Scientist: The surface to be covered lies on the helices of the HEPN domain-containing protein from Flavobacterium. It mixes greasy patches with arginines, lysines and acids, so a binder has to satisfy both oil and charge.
Target: MSEYITKSLNNFESAELLFDNEKYSSSIHCVYYSTYQIILYILKYKLNNEWDSFQERKYAESLNSKNFKEDSHNLTISFIKENITTTNETFGRLFDSKIGILKRYRHTADYKEDAIDTRTATISLDLSRTINDELIKHFAL
The binder is a 91-residue minibinder that meets this surface with three helices and the loops between them.
Starting design: MSELEKLKKDIKELEEISEVFKEIAKEQYKDFKKELEREGKSEEEIKKLAFEVYGQFISPDTFPFRKDISEELLEDEKEKFKRWLREELLP
What should a reader keep in mind about the evidence?

Colleague: Every structure and every effect on binding discussed here comes from computation, and none has been measured. The starting sequence is the first working design, and a replacement is carried forward only when it improves on the working design.

Scientist: The first design is L36A/L49D/F63Y. What do those positions do beforehand?

Colleague: On the binder's helix 2, Leu49 packs against the target's Glu89, Thr90 and Arg93. Leu36, on helix 1, only grazes Arg93, and Phe63, on helix 3, has no steady contact. Together the replacements are predicted to diminish binding greatly, and the model no longer places the binder with confidence. Asp49 puts a charge where a greasy side chain was packing, which may contribute, but the three changes can't be separated. The starting sequence remains the working design.

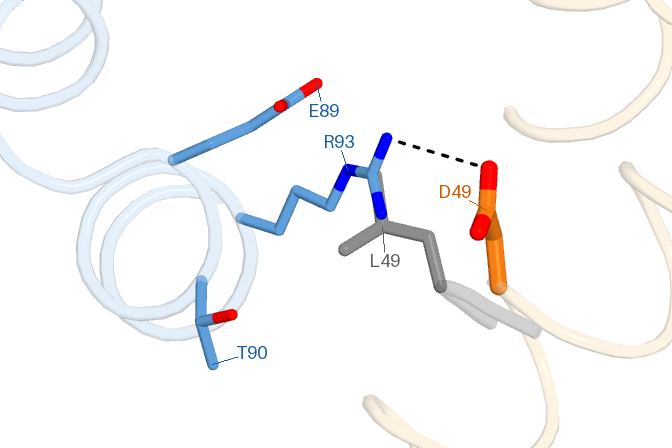
Close-up of L49D with the target's Glu89, Thr90 and Arg93; the old side chain is gray, the new one orange and the target blue. The close-ups each come from a single predicted structure, whose polar contacts are dashed; a bond that most other predictions lack is treated as absent in the text.

Scientist: Next comes L36M/K41V/Y54E, spread over helix 1, the loop after it and helix 2.

Colleague: Lys41 is the busiest of the three, forming a salt bridge with the target's Glu89. Leu36 has its slight touch on Arg93, and Tyr54 a similarly slight one on Ser97. Binding is again predicted to be much diminished, with no reliable placement of the binder. Valine has no charge to offer Glu89, a plausible part of the loss, though the other two changes may matter as much. Nothing is carried forward.

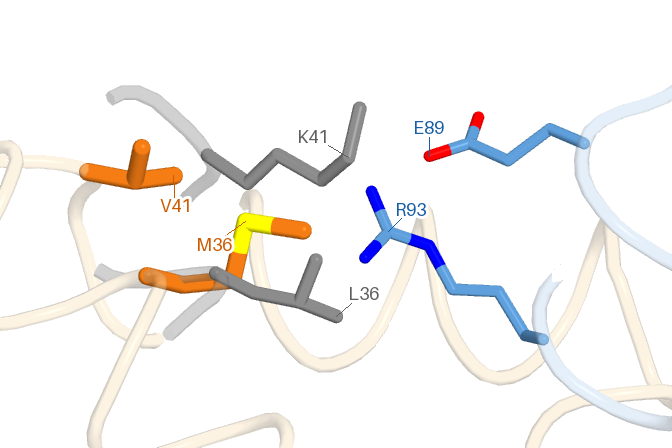
Close-up of L36M and K41V, laid onto the earlier design's pose, with the target's Glu89 and Arg93.

Scientist: E27K stands alone, in the middle of helix 1. Doesn't it reverse a charge?

Colleague: It does. Glu27 forms a salt bridge with the target's Arg104. Yet the replacement is predicted to leave binding about unchanged, so the working design stays as it is. Lys27 now sits near Arg104 with the same charge, which should be unfavorable. Elsewhere, the binder's Phe65 gains packing on Asp126, but the contacts don't really explain why the swap costs so little.

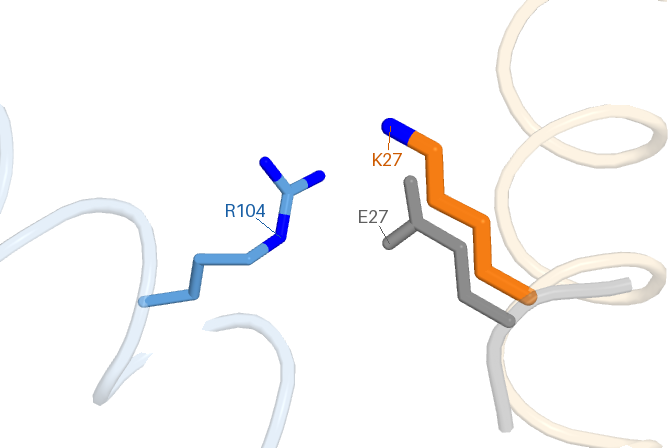
Close-up of E27K with the target's Arg104.

Scientist: Then F63L/P64I/F65K, three neighbors at the start of helix 3.

Colleague: Beforehand only Pro64 makes steady contact, packing on the target's Thr122 and Asp126. This design is predicted to boost binding, and it becomes the working design. Leu63 now packs on Thr122, while Ile64 has no steady contact and Lys65 lies near the like-charged Arg129. Nearby, the binder's Val20 packs on Ile123, and Thr62 packs on Leu125 and makes a backbone hydrogen bond to Asp126. The added greasy packing probably helps, but the credit belongs to the trio.

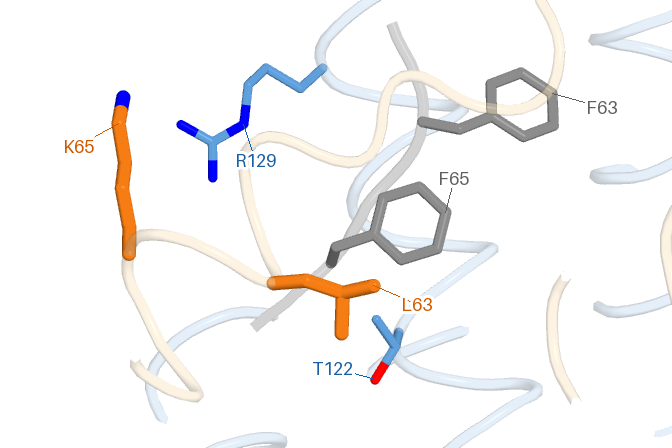
Close-up of F63L and F65K, with the old binder laid onto the new pose, and the target's Thr122 and Arg129.

Scientist: On that new background, Q28Y/E35W/E39Q changes three polar positions along helix 1.

Colleague: All three are engaged. Gln28 packs on the target's Ser97 and hydrogen-bonds to both its side chain and its backbone. Glu35 forms salt bridges with Lys81 and Arg93, despite the nearby acid Asp96. Glu39 also pairs with Arg93, close to Glu89. The combination is predicted to diminish binding severely, and no trustworthy pose emerges. Trp35 and Gln39 both remove negative charge facing Arg93, a likely shared cause. The working design is unchanged.

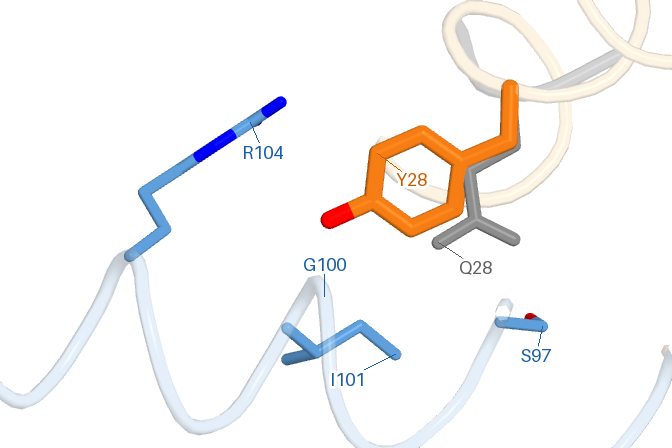
Close-up of Q28Y, laid onto the earlier design's pose, with the target's Ser97, Gly100, Ile101 and Arg104.

Scientist: L49Y returns to Leu49, this time with no other change. Could an aromatic ring do the same job?

Colleague: Leu49 still packs on the target's Glu89, Thr90 and Arg93. On its own, the tyrosine is predicted to diminish binding by a large margin, and the pose becomes uncertain. The ring is bulkier than leucine and carries a polar group, so it may simply not fit. Leu49 stays.

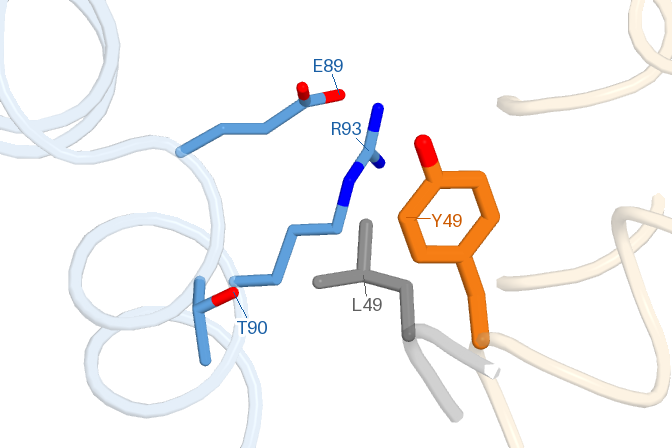
Close-up of L49Y with the target's Glu89, Thr90 and Arg93.

Scientist: E52N is another single replacement, one helical turn further along helix 2.

Colleague: Glu52 hydrogen-bonds to the target's Thr90. Asparagine is also polar, yet a large drop in binding is predicted, again without a dependable pose. Its side chain is shorter and uncharged, so it may fail to reach Thr90. Glutamate is kept.

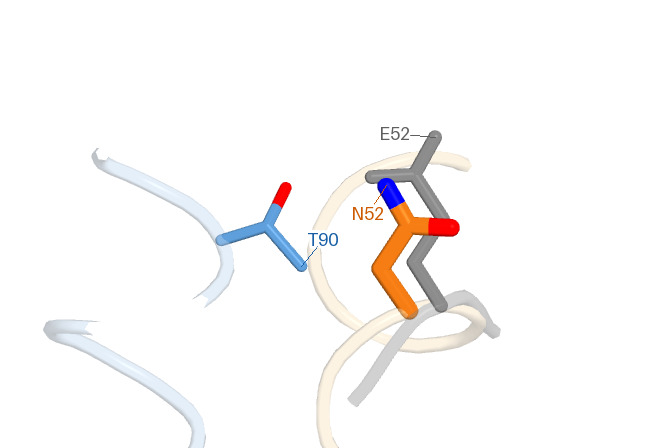
Close-up of E52N, laid onto the earlier design's pose, with the target's Thr90.

Scientist: T62D puts an acid at the start of helix 3.

Colleague: Thr62 packs on the target's Thr122 and Leu125, hydrogen-bonds to Asp126 and Arg129, and adds a backbone hydrogen bond to Asp126. Binding is predicted to stay about level, so threonine remains in the working design. Asp62 gains a salt bridge with Arg129 and packs on Asp126, but the binder's Lys67 loses its hydrogen bond to Thr118. Gains and losses may roughly cancel.

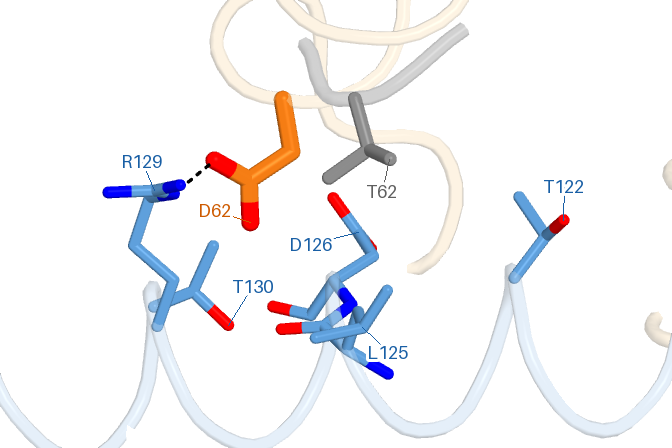
Close-up of T62D with the target's Thr122, Leu125, Asp126, Arg129 and Thr130.

Scientist: Q28H/E35A/R66Y comes back to two helix 1 positions and adds one on helix 3.

Colleague: Gln28 and Glu35 hold the Ser97 and the Lys81 and Arg93 contacts described earlier. The binder's Arg66 packs on the target's Glu16 and Phe19 and forms salt bridges with Glu16 and Asp20. Together these replacements are predicted to diminish binding heavily, leaving no convincing pose. Ala35 and Tyr66 both give up charges that face opposite charges on the target, a reasonable suspect. None of the three is adopted.

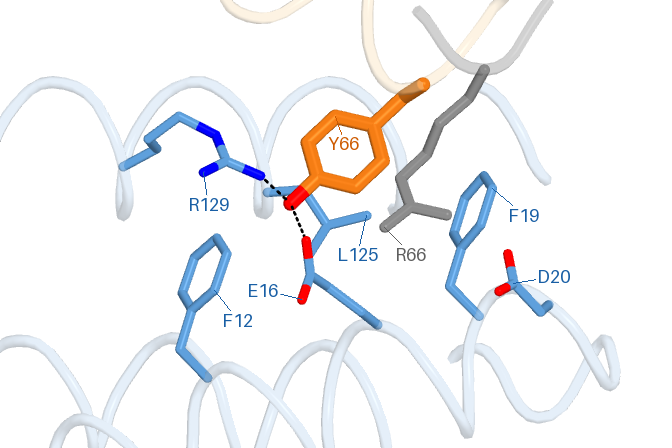
Close-up of R66Y with the target's Phe12, Glu16, Phe19, Asp20, Leu125 and Arg129.

Scientist: F32L/F57Y/K65L concerns greasier positions, plus the lysine that arrived with the working design.

Colleague: Phe32 packs on the target's Arg93, Phe57 packs on Ile101, and Lys65 sits near the like-charged Arg129. The design is predicted to diminish binding plainly, though its pose holds. Tyr57 keeps Ile101, and Leu65 even gains packing on Leu125 and Asp126. Against that, Leu32 hardly meets Arg93, and Gln28 loses one of its hydrogen bonds to Ser97. The smaller, non-aromatic Leu32 may be part of the cost, but the trio can't be untangled. The working design stands.

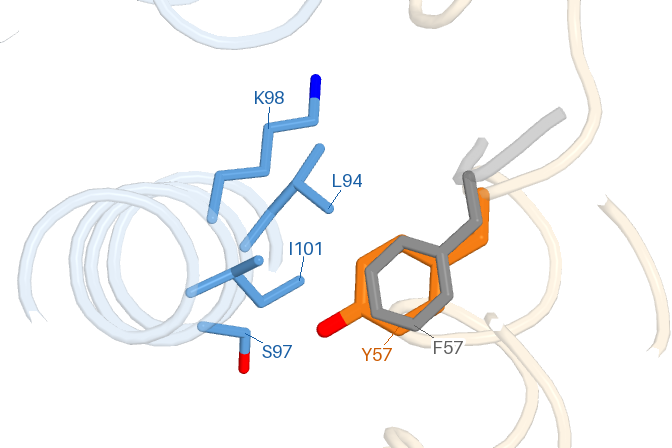
Close-up of F57Y with the target's Leu94, Ser97, Lys98 and Ile101.

Scientist: K41H/P60L/T62Q touches both loops and the start of helix 3.

Colleague: Lys41 has its salt bridge with the target's Glu89, Pro60 just brushes Asp126, and Thr62 has its contacts with Thr122, Leu125, Asp126 and Arg129. Binding is predicted to be diminished, though not drastically. Leu60 now packs on Asp126, and Gln62 keeps Leu125 and the backbone hydrogen bond to Asp126. His41 scarcely meets Glu89, perhaps because histidine is a less dependable positive charge than lysine. The replacements are dropped.

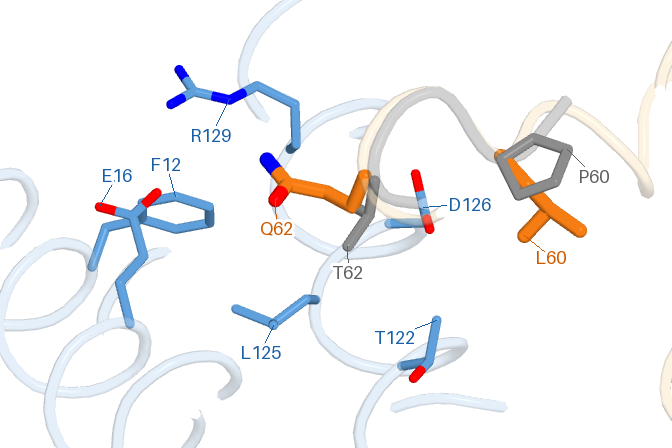
Close-up of T62Q and P60L with the target's Phe12, Glu16, Thr122, Leu125, Asp126 and Arg129.

Scientist: L49Y/P60R/T62Q combines two replacements already seen with a new one at Pro60.

Colleague: The old contacts are as before: Leu49 on the target's Glu89, Thr90 and Arg93, Pro60 lightly on Asp126, and Thr62 on its helix 3 neighbors. Binding is predicted to be greatly diminished, and the pose is lost. L49Y has a similar effect alone, so it could account for much of this; what Arg60 adds can't be read from this result. The working design is untouched.

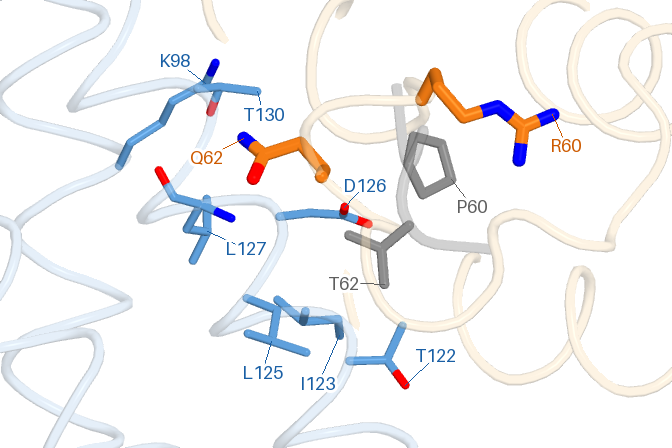
Close-up of T62Q and P60R, laid onto the earlier design's pose, with the target's Lys98, Thr122, Ile123, Leu125, Asp126, Leu127 and Thr130.

Scientist: I24Y/E35L/Y54H sets a large ring, a greasy side chain and a histidine along helices 1 and 2.

Colleague: Ile24 packs on the target's Ile101, Glu35 pairs with Lys81 and Arg93, and Tyr54 makes its faint contact with Ser97. The set is predicted to diminish binding sharply, with no settled pose. Leu35 can't replace glutamate's charge, and Tyr24 is much larger than isoleucine; either could hurt. All three old residues stay.

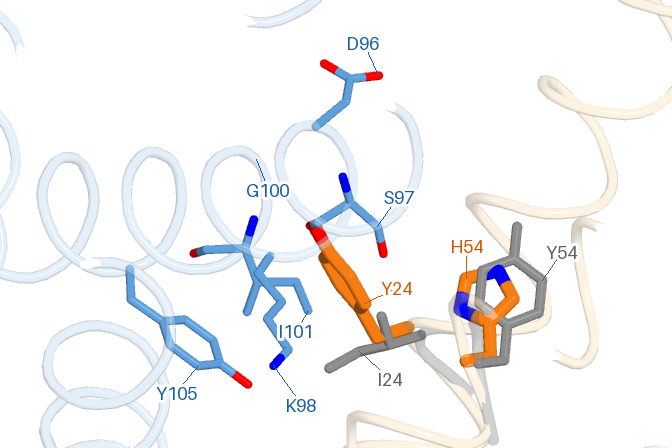
Close-up of I24Y and Y54H, laid onto the earlier design's pose, with the target's Asp96, Ser97, Lys98, Gly100, Ile101 and Tyr105.

Scientist: F32M/L49A/Y54M keeps to nonpolar side chains. Is greasiness enough?

Colleague: Phe32 and Leu49 both pack on the target's Arg93, Leu49 also covers Glu89 and Thr90, and Tyr54 barely meets Ser97. Even so, binding is predicted to fall a long way, and the pose can't be trusted. Alanine is much smaller than leucine and probably leaves part of that surface uncovered, though the other changes may share the blame. The working design carries on.

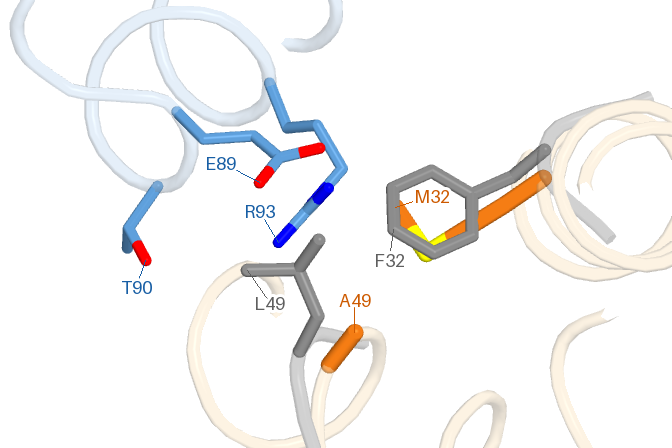
Close-up of L49A and F32M with the target's Glu89, Thr90 and Arg93.

Scientist: E16D/F32W/E35K is all on helix 1.

Colleague: The binder's Glu16 packs on and forms a salt bridge with the target's Arg119, Phe32 packs on Arg93, and Glu35 pairs with Lys81 and Arg93. The design is predicted to diminish binding strongly, this time with its contacts still readable. Trp32 keeps Arg93, but the shorter Asp16 scarcely reaches Arg119, and Lys35 faces two positive charges. That repulsion is a likely contributor. No replacement is retained.

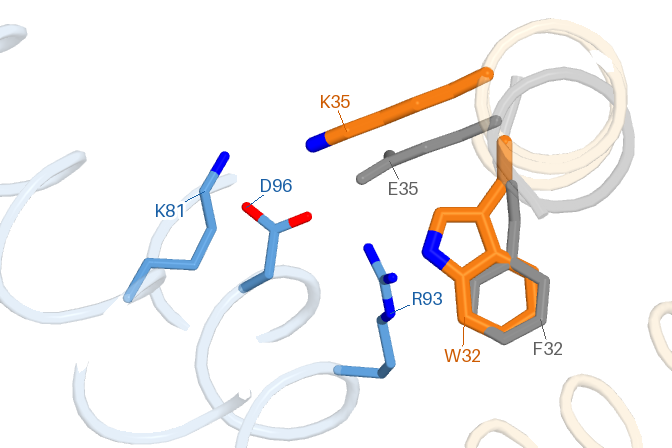
Close-up of E35K and F32W with the target's Lys81, Arg93 and Asp96.

Scientist: P60G is a single replacement in the loop before helix 3.

Colleague: Pro60 only skims the target's Asp126. Changing it to glycine is predicted to boost binding, and P60G joins the working design. Gly60 makes a backbone hydrogen bond to Asp126, and the binder's Thr62 now packs on Phe19, although the binder's Glu16 gives up Arg119. Glycine is smaller and more flexible than proline, which may let the loop settle closer.

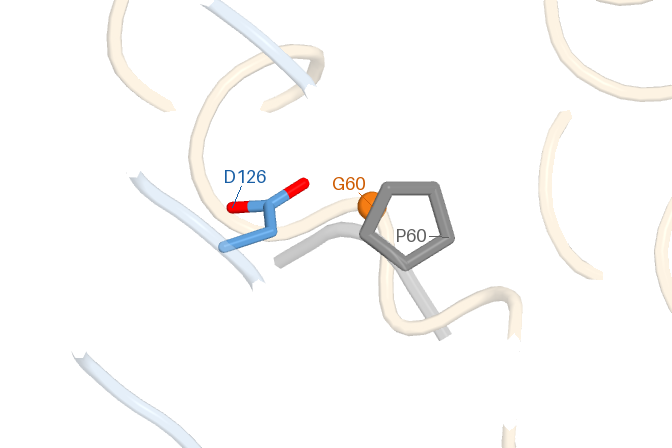
Close-up of P60G with the target's Asp126.

Scientist: So which design ends up best?

Colleague: This last one, carrying F63L/P64I/F65K and P60G. It is predicted to bind far better than the starting design, with a confident interface.
Final design: MSELEKLKKDIKELEEISEVFKEIAKEQYKDFKKELEREGKSEEEIKKLAFEVYGQFISGDTLIKRKDISEELLEDEKEKFKRWLREELLP

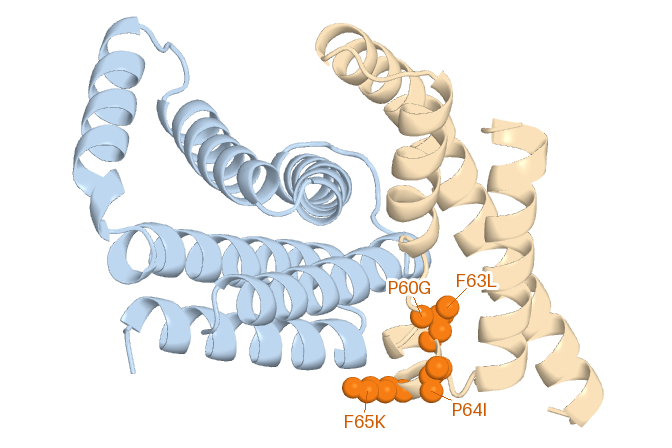
The whole final complex, with the target pale blue, the binder pale orange and the side chains that differ from the start as orange spheres.

Scientist: What does this target want from a binder, then?

Colleague: The predictions favor leucine at 49, over the target's Glu89, Thr90 and Arg93: tyrosine fails there alone, and aspartate and alanine fail in company. They also favor glutamate at 52, beside Thr90, where even asparagine is costly.

On helix 1, they favor small greasy side chains at 17, 20 and 24 and phenylalanine at 21, lying over Arg119, Ile123 and Ile101. Glutamates at 35 and 39 suit Arg93, and glutamine at 28 suits Ser97. Every design that changes 28, 35 or 39 loses heavily, but always with several replacements at once, so the share of each is uncertain. Phe32 is in the same position: leucine, methionine and tryptophan all appear in weaker designs, never alone. Glu27 looks more tolerant, since lysine there changes little.

Around helix 3, glycine at 60 is favored on its own evidence, and Leu63, Ile64 and Lys65 as a set. Thr62 tolerates aspartate, while glutamine appears only in weaker combinations. Arg66 matches the acids Glu16 and Asp20, and Lys41 matches Glu89, though neither is tested alone.

What to avoid is a bulky, charged or undersized side chain at 49, and, more tentatively, losing the negative charge that faces Arg93.